Scientist: The target is a universal stress protein from Trueperella. What does the site look like?

Colleague: It combines a helix, strands and loops, offering hydrophobic side chains, accessible backbone and several positive charges. Nothing here is measured in a lab: the structures are predicted, and each effect is judged from the computed interface.

Scientist: The target's sequence is: MPIVVPVNQGIDEALTSAIELAQRQDHKLIALLHRPLHEYDQDFVDQEIDALTDQLDAADIAFSIEVRVGEKDLATHISELVTKEKADLVVVSLARKPVNGKLLLGSQIQKLLVECPCSVLVVREKVNV

The starting binder, a 75-residue minibinder with three helices, is: SAYHRMLVRVLKRLIAVLQELIESFEEMGKLSPQDQRDYETAKRLKAEGEQLIKNGASDKKLFGKIMEVFRLMNQ

Predicted complex (target, then binder):
């Protein structure tokens, strides 16, 4: 059964955790790359897709990459993808406030926790110094 | 009821989020007075939430606890 993970720019703890779970459970990983339309640069997105593909290929797991560009919010895209793909798990990370590093729930994660039709695994971003 | 099950599901998800917050505070080392209060609040809300689920608490109590967690996490 598929695992859905929204991918932040670069490597993040949610993606790392989702890859490890997919490897251990022999599950398909669906990586969701979401970008707002007005910040969209196709060349940068293509580079992100290529890097993500290399990483997922190296992890030797079944995967697909879903790209969404537009005005729908992240929680809506995740819930639609979960329903369409009959996913069993969503993995997300909690962000940190830039000023003090404190964990932030945020409106999109809050909405997801209320609306998501499958299990949600929440992880936290590590503090980098 | 469906609504009751949804409240329990949301609160269980928030208990897991509170655990991530608690562990994050424990990783930070020295806490400001405000962070210490938030840390203690997170531990209290987690314990109370777990007890409400264990005891089959009413929808009103479940919803109230959910809102307390949202307030803590979004301040």
């Amino acid at each position: 059964m598929p695992i859905v993970v929204p991918v932040n720019q670069g490597i993040d703890e949610a993606l790392t955790s989702a890859i490890e779970l997919a490897q251990r459970q022999d599950h398909k990983l669906i990586a969701l790359l979401h970008r707002p339309l007005h910040e969209y640069d196709q060349d940068f997105v293509d580079q992100e897709i290529d890097a993500l593909t290399d990483q997922l290929d190296a992890a030797d797991i079944a995967f697909s990459i879903e790209v969404r560009v537009g005005e729908k919010d992240l929680a809506t895209h995740i819930s639609e993808l979960v329903t369409k793909e009959k996913a069993d798990l969503v993995v997300v990370s909690l962000a940190r406030k830039p000023v003090n590093g404190k964990l932030l729930l945020g409106s999109q994660i809050q909405k997801l926790l209320v609306e998501c039709p499958c299990s949600v695994l929440v992880v936290r971003e590590k503090v980098n110094v | 009821s469906a609504y009751h099950r949804m409240l329990v599901r949301v609160l269980k998800r928030l208990i897991a989020v509170l655990q991530e917050l608690i562990e994050s505070f424990e990783e930070m080392g020295k806490l400001s007075p405000q962070d210490q209060r938030d840390y203690e609040t997170a531990k209290r809300l987690k314990a109370e939430g777990e007890q409400l689920i264990k005891n089959g608490a009413s929808d009103k109590k479940l919803f109230g606890k959910i809102m307390e967690v949202f307030r803590l996490m979004n301040q």

Each variant is compared with its parent, the best design so far. How would you characterise the impact of binder mutations R13→I and F70→M on the bound state?

Colleague: It is predicted to be greatly destabilised. In the parent, R13 on helix 1 hydrogen-bonds to the target backbone at L113, C116 and C118, which isoleucine's side chain cannot do. F70 on helix 3 rests against target L105 and Q110. The variant has no reliable pose, and either mutation could be responsible.

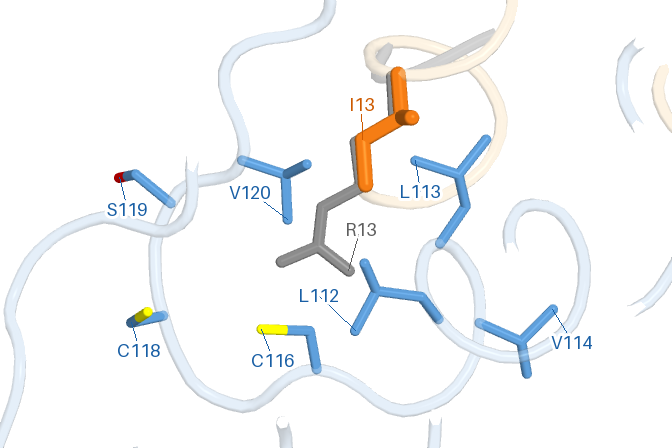
R13→I overlaid on the parent's pose near target L113, C116 and C118, with the old side chain gray, the new one orange and target residues blue. Dashes in these pictures mark polar contacts in a single prediction; a bond that most other predictions lack is treated as absent in the text.

Scientist: What happens to binding if we go with S24→V and F70→W?

Colleague: Predicted binding gets much weaker, with no dependable placement. Valine lacks the hydroxyl that links S24, on helix 1, to target R96, and tryptophan may be too bulky for F70's place.

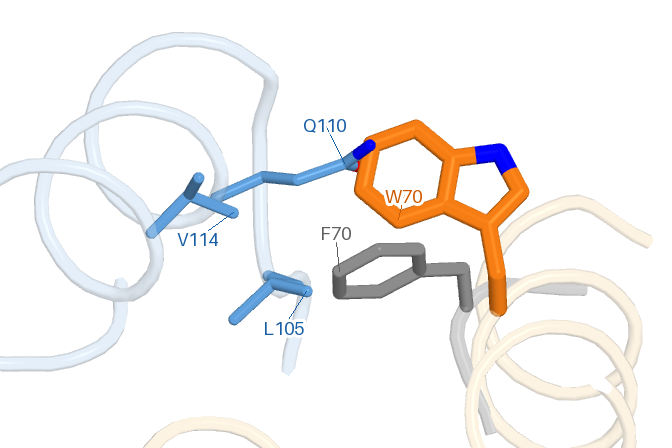
F70→W overlaid on the parent's pose near target L105, Q110 and V114.

Scientist: Do L21→Y and F70→Y hurt binding?

Colleague: Yes, badly, in the prediction. L21 on helix 1 grazes target L103, and F70 meets target L105. Hydroxyls may be unwelcome beside those leucines, but there is no trustworthy pose to check.

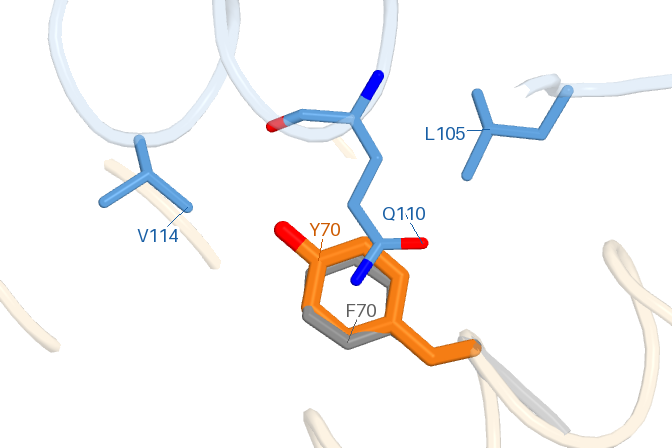
F70→Y overlaid on the parent's pose near target L105, Q110 and V114.

Scientist: Is the variant with V10→T and M73→W an upgrade or a downgrade?

Colleague: A predicted upgrade, and it becomes the parent. On helix 3, M73 touches target L105, whereas the larger tryptophan also covers L104 and hydrogen-bonds to the L103 backbone. On helix 1, T10 settles against target V114, which valine only brushes, and binder R9 gains a hydrogen bond to that residue's backbone. Together these seem to outweigh the hydrogen bonds lost from binder N74 and Q75 to target G106 and K97.

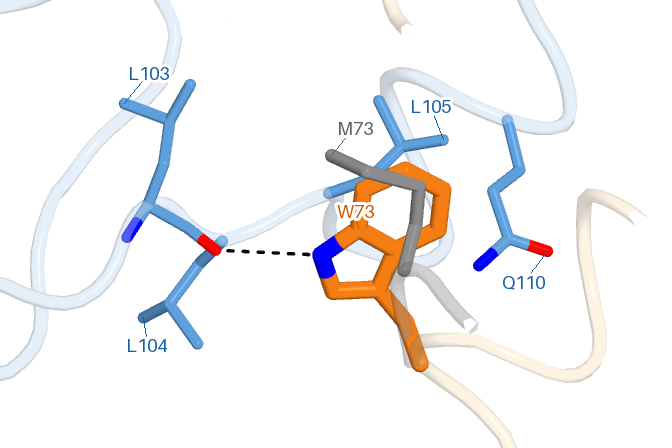
M73→W beside target L103, L104 and L105.

Scientist: How do R13→H and N74→S affect the bound state?

Colleague: The modelled complex is strongly destabilised and its arrangement uncertain. Histidine may be too short for R13's bonds to the target backbone, and serine may miss target Q110, which N74 reaches from the binder's tail.

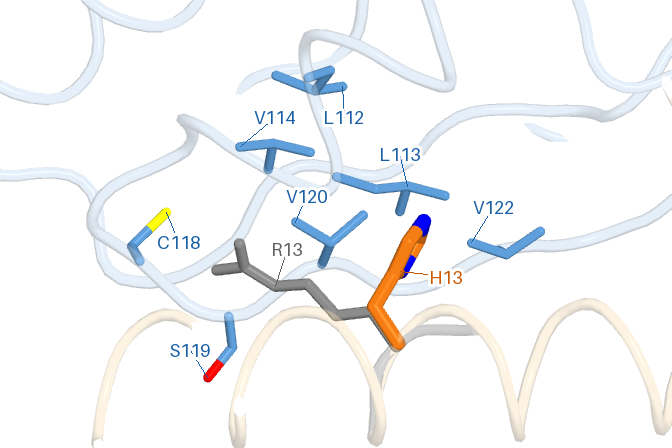
R13→H overlaid on the parent's pose near target L113 and C118.

Scientist: What happens with E27→Q and F70→H?

Colleague: Binding is expected to weaken sharply, and no clear pose emerges. Glutamine removes the charge that pairs E27, on helix 1, with target R124. Histidine puts a polar ring where F70 meets target L105 and V114. Both could contribute.

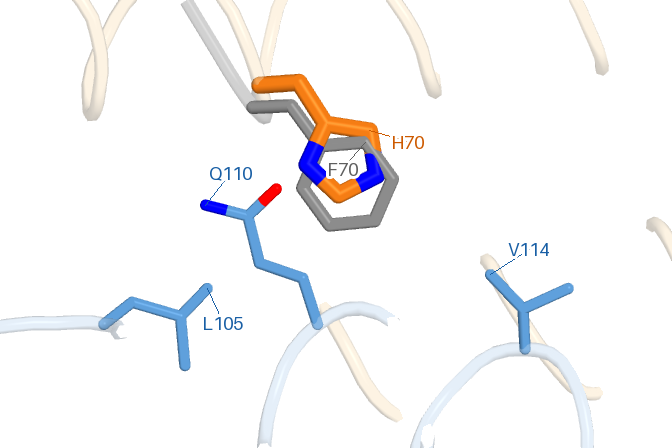
F70→H overlaid on the parent's pose near target L105, Q110 and V114.

Scientist: Do R9→F and E20→W hurt binding?

Colleague: Yes, predicted binding suffers heavily. These helix 1 aromatics cannot reproduce R9's bond to the target's V114 backbone or E20's salt bridge with target R124. Without a credible pose, lost bonds and added bulk are both possible explanations.

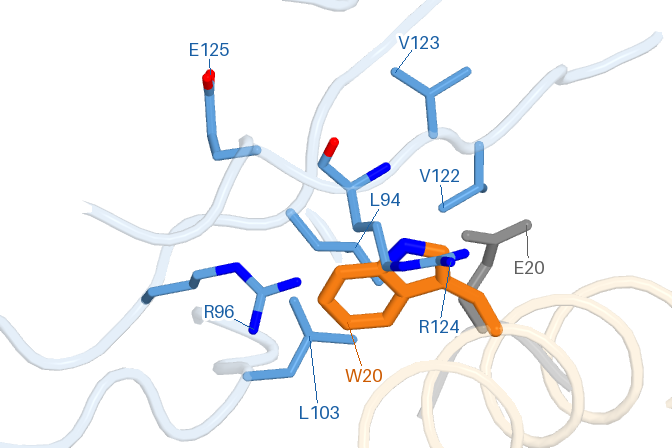
E20→W overlaid on the parent's pose near target V122, V123 and R124.

Scientist: Is M6→I with T10→A an upgrade or a downgrade?

Colleague: A large predicted downgrade. Position 6 on helix 1 loses its faint contact with target V114, and alanine only skims L113 and V114. Thinner packing on this target helix is a plausible cause.

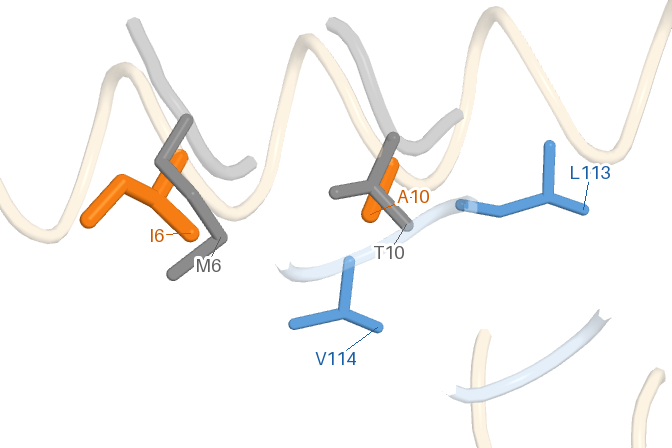
T10→A and M6→I beside target L113 and V114.

Scientist: What is the impact of E23→G and S24→Y on the bound state?

Colleague: It is computed to be far less stable, with no settled pose. Glycine gives up E23's salt bridge to target R124 and may loosen helix 1. Tyrosine may not fit where serine sits against target R96 and L103.

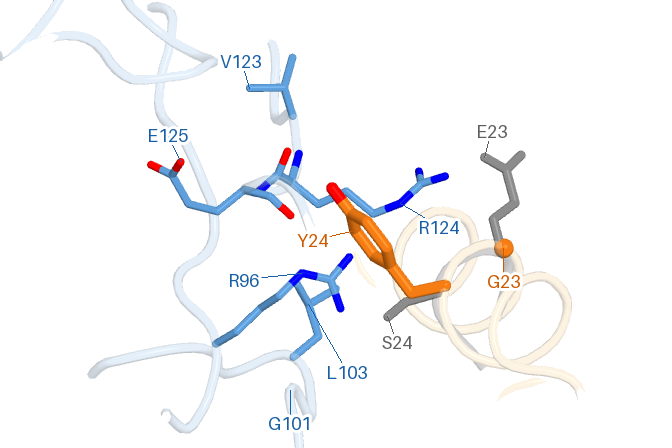
S24→Y and E23→G overlaid on the parent's pose near target R96, L103 and R124.

Scientist: What happens to binding with S24→D and W73→F?

Colleague: It's roughly unchanged in the prediction, so the parent stays. Aspartate trades serine's hydrogen bond for salt bridges with target R96 and R124. Phenylalanine keeps target L105 but loses L104 and the L103 backbone bond, while binder D38 loses its salt bridge to target K102. Gains and losses may cancel.

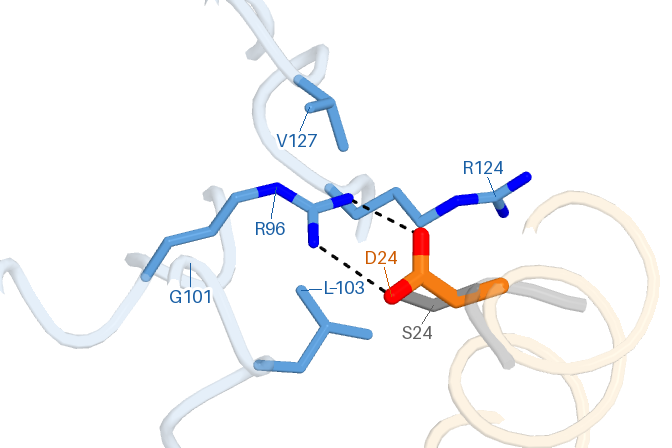
S24→D beside target R96, L103 and R124.

Scientist: Do M6→L and G49→A hurt binding?

Colleague: Yes, they hurt predicted binding. Leucine grazes target V114 just as methionine does, and position 49 on helix 2 has no lasting target contact either way. The contacts don't explain this one.

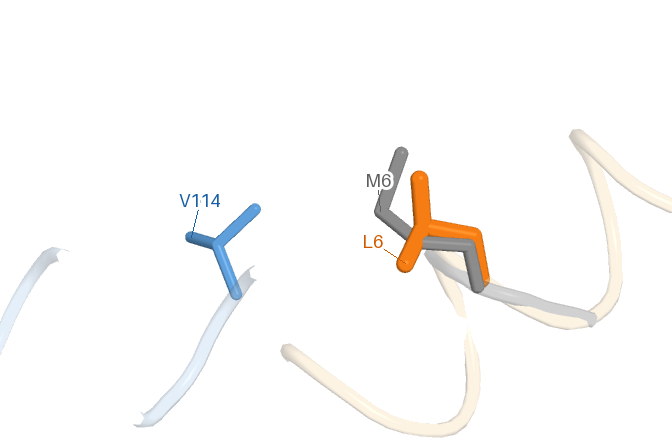
M6→L beside target V114.

Scientist: Is the E20→L and D35→N variant an upgrade or a downgrade?

Colleague: An upgrade, as modelled, and both mutations join the parent. Leucine exchanges a salt bridge with target R124 for packing along V122, V123 and R124, a stretch with plenty of nonpolar surface. On helix 2, position 35 leaves its salt bridge with target K102 to lie against N100 and hydrogen-bond to its backbone. Binder E27 also gains contact with target V127, and binder M28 with target G101. Neither mutation can be credited alone.

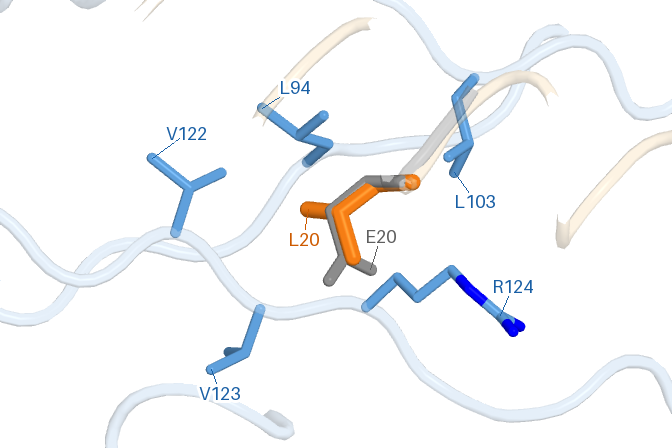
E20→L beside target V122, V123 and R124.

Scientist: How would you characterise the bound state with T10→V and D38→W?

Colleague: Markedly destabilised, by prediction. Tryptophan on helix 2 leans on target N100 and K102 but forfeits aspartate's salt bridge to that lysine. Valine still meets target V114, yet binder R9 loses its bond there, and binder E27 lets go of target V127. The new packing apparently cannot compensate.

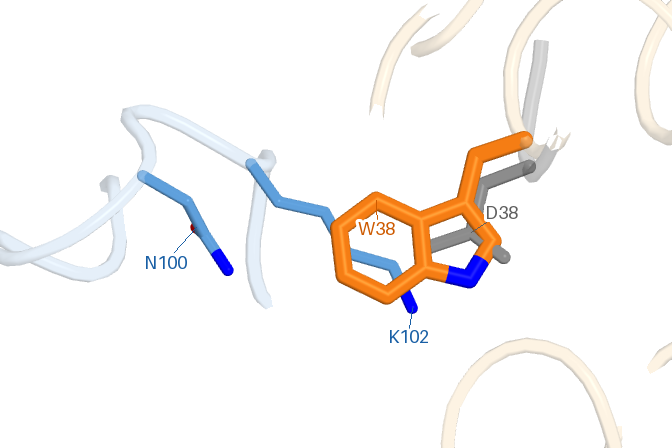
D38→W beside target N100 and K102.

Scientist: What happens if we go with R13→F and W73→E?

Colleague: Computed binding gets much weaker, and the binder cannot be placed with confidence. Phenylalanine cannot supply arginine's bonds to the target backbone, and glutamate probably suits target L104 and L105 poorly compared with tryptophan.

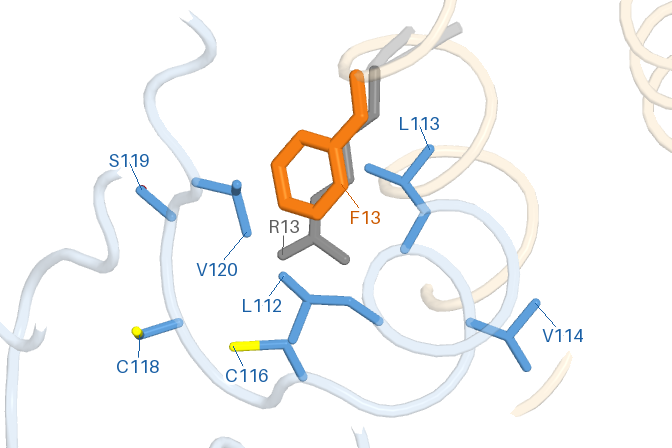
R13→F near target L113, C116 and C118.

Scientist: Do L21→F and E27→P hurt binding?

Colleague: Yes, it is predicted to weaken. Phenylalanine keeps target L103 and adds K102, but proline loses E27's salt bridges to target R124 and K126 and its hold on V127. Proline may also distort helix 1. Binder S24 and N35 lose their hydrogen bonds too.

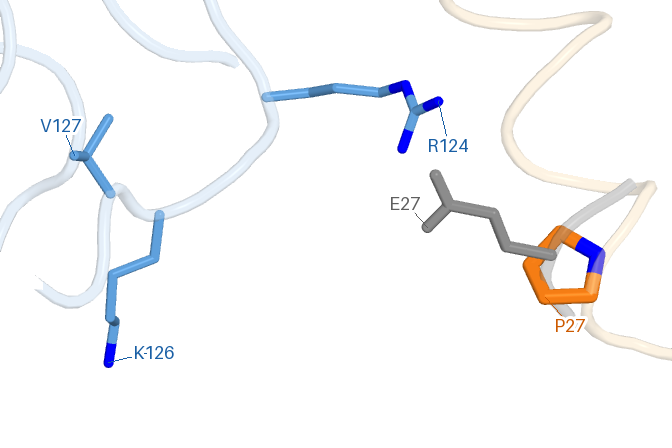
E27→P near target R124, K126 and V127.

Scientist: And L21→F with N35→H: upgrade or downgrade?

Colleague: A steep downgrade in predicted binding. Here phenylalanine reaches target L94, L103 and L104, while histidine abandons the N100 backbone bond and touches target G101. Binder S24 switches from target R96 to R124, and binder F25 from target K102 to L103. Broader packing may come at the price of displacing neighbours.

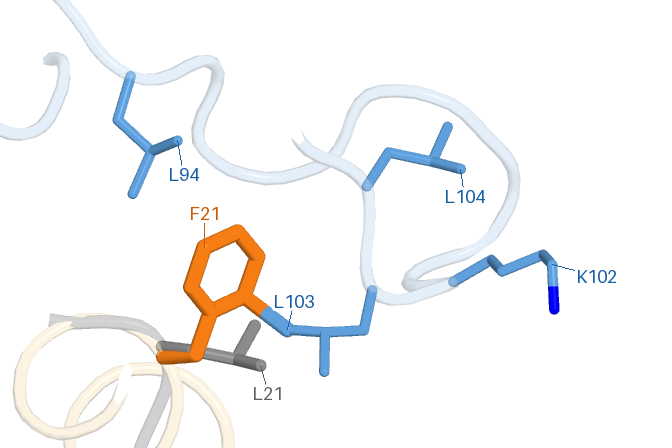
L21→F beside target L94, L103 and L104.

Scientist: What do E27→D and D38→S do to the bound state?

Colleague: They are predicted to destabilise it severely, leaving no convincing pose. Aspartate keeps the charge but may fall short of target R124, K126 and V127, and serine cannot form D38's salt bridge with target K102.

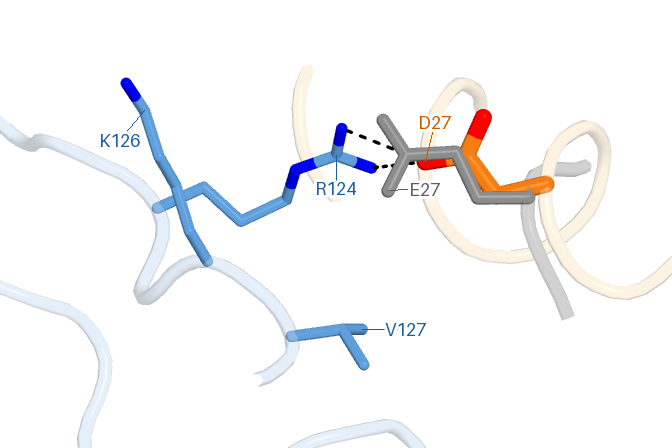
E27→D near target R124, K126 and V127.

Scientist: Do F25→H and N74→H hurt binding?

Colleague: Yes, the expected loss is large. F25 on helix 1 lies against target K102, whereas histidine makes no stable contact. At 74, the hydrogen bond to target Q110 fades to a glancing touch. Binder L21, E23 and E27 also lose contacts, suggesting wider loosening.

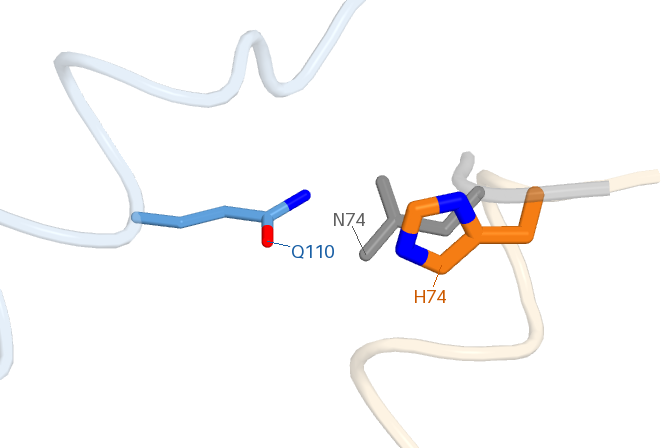
N74→H beside target Q110.

Scientist: Which design comes out best overall?

Colleague: The one carrying V10→T, E20→L, D35→N and M73→W. It is predicted to bind far better than the start, with a confidently modelled interface. Its sequence is: SAYHRMLVRTLKRLIAVLQLLIESFEEMGKLSPQNQRDYETAKRLKAEGEQLIKNGASDKKLFGKIMEVFRLWNQ

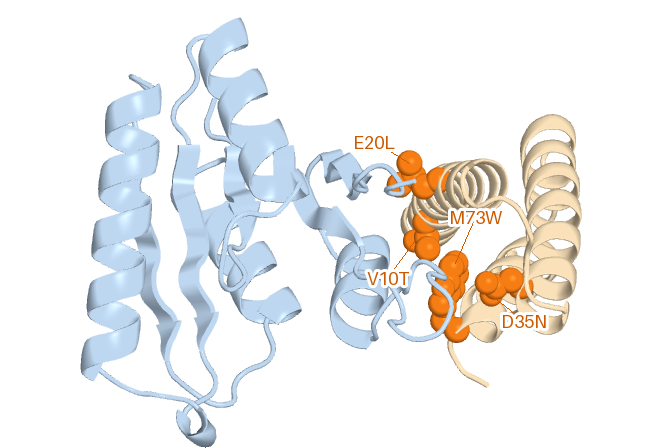
The final complex, with the target pale blue, the binder pale orange and side chains that differ from the start as orange spheres.

Scientist: So what does this target want from a binder?

Colleague: The mutations come in pairs, so individual preferences are inferences. The predictions favour hydrogen bonds to the target's backbone: from arginine at binder position 13 to L113, C116 and C118, arginine at 9 to V114, and asparagine at 35 to N100.

For packing, they favour threonine at 10 against target V114, leucine at 20 along V122 and V123, phenylalanine at 25 against K102, and phenylalanine at 70 with tryptophan at 73 around L105. Acidic side chains suit the target's positive charges, with binder E23 and E27 facing R124 and binder D38 facing K102. Position 24 appears to suit a small polar residue, serine or possibly aspartate.

They disfavour every tested variant that replaces binder R13, E27 or F70, as well as those putting aromatics at 20, 21, 24 or 38. Extra bulk seems useful only where it fits and leaves the main polar anchors in place.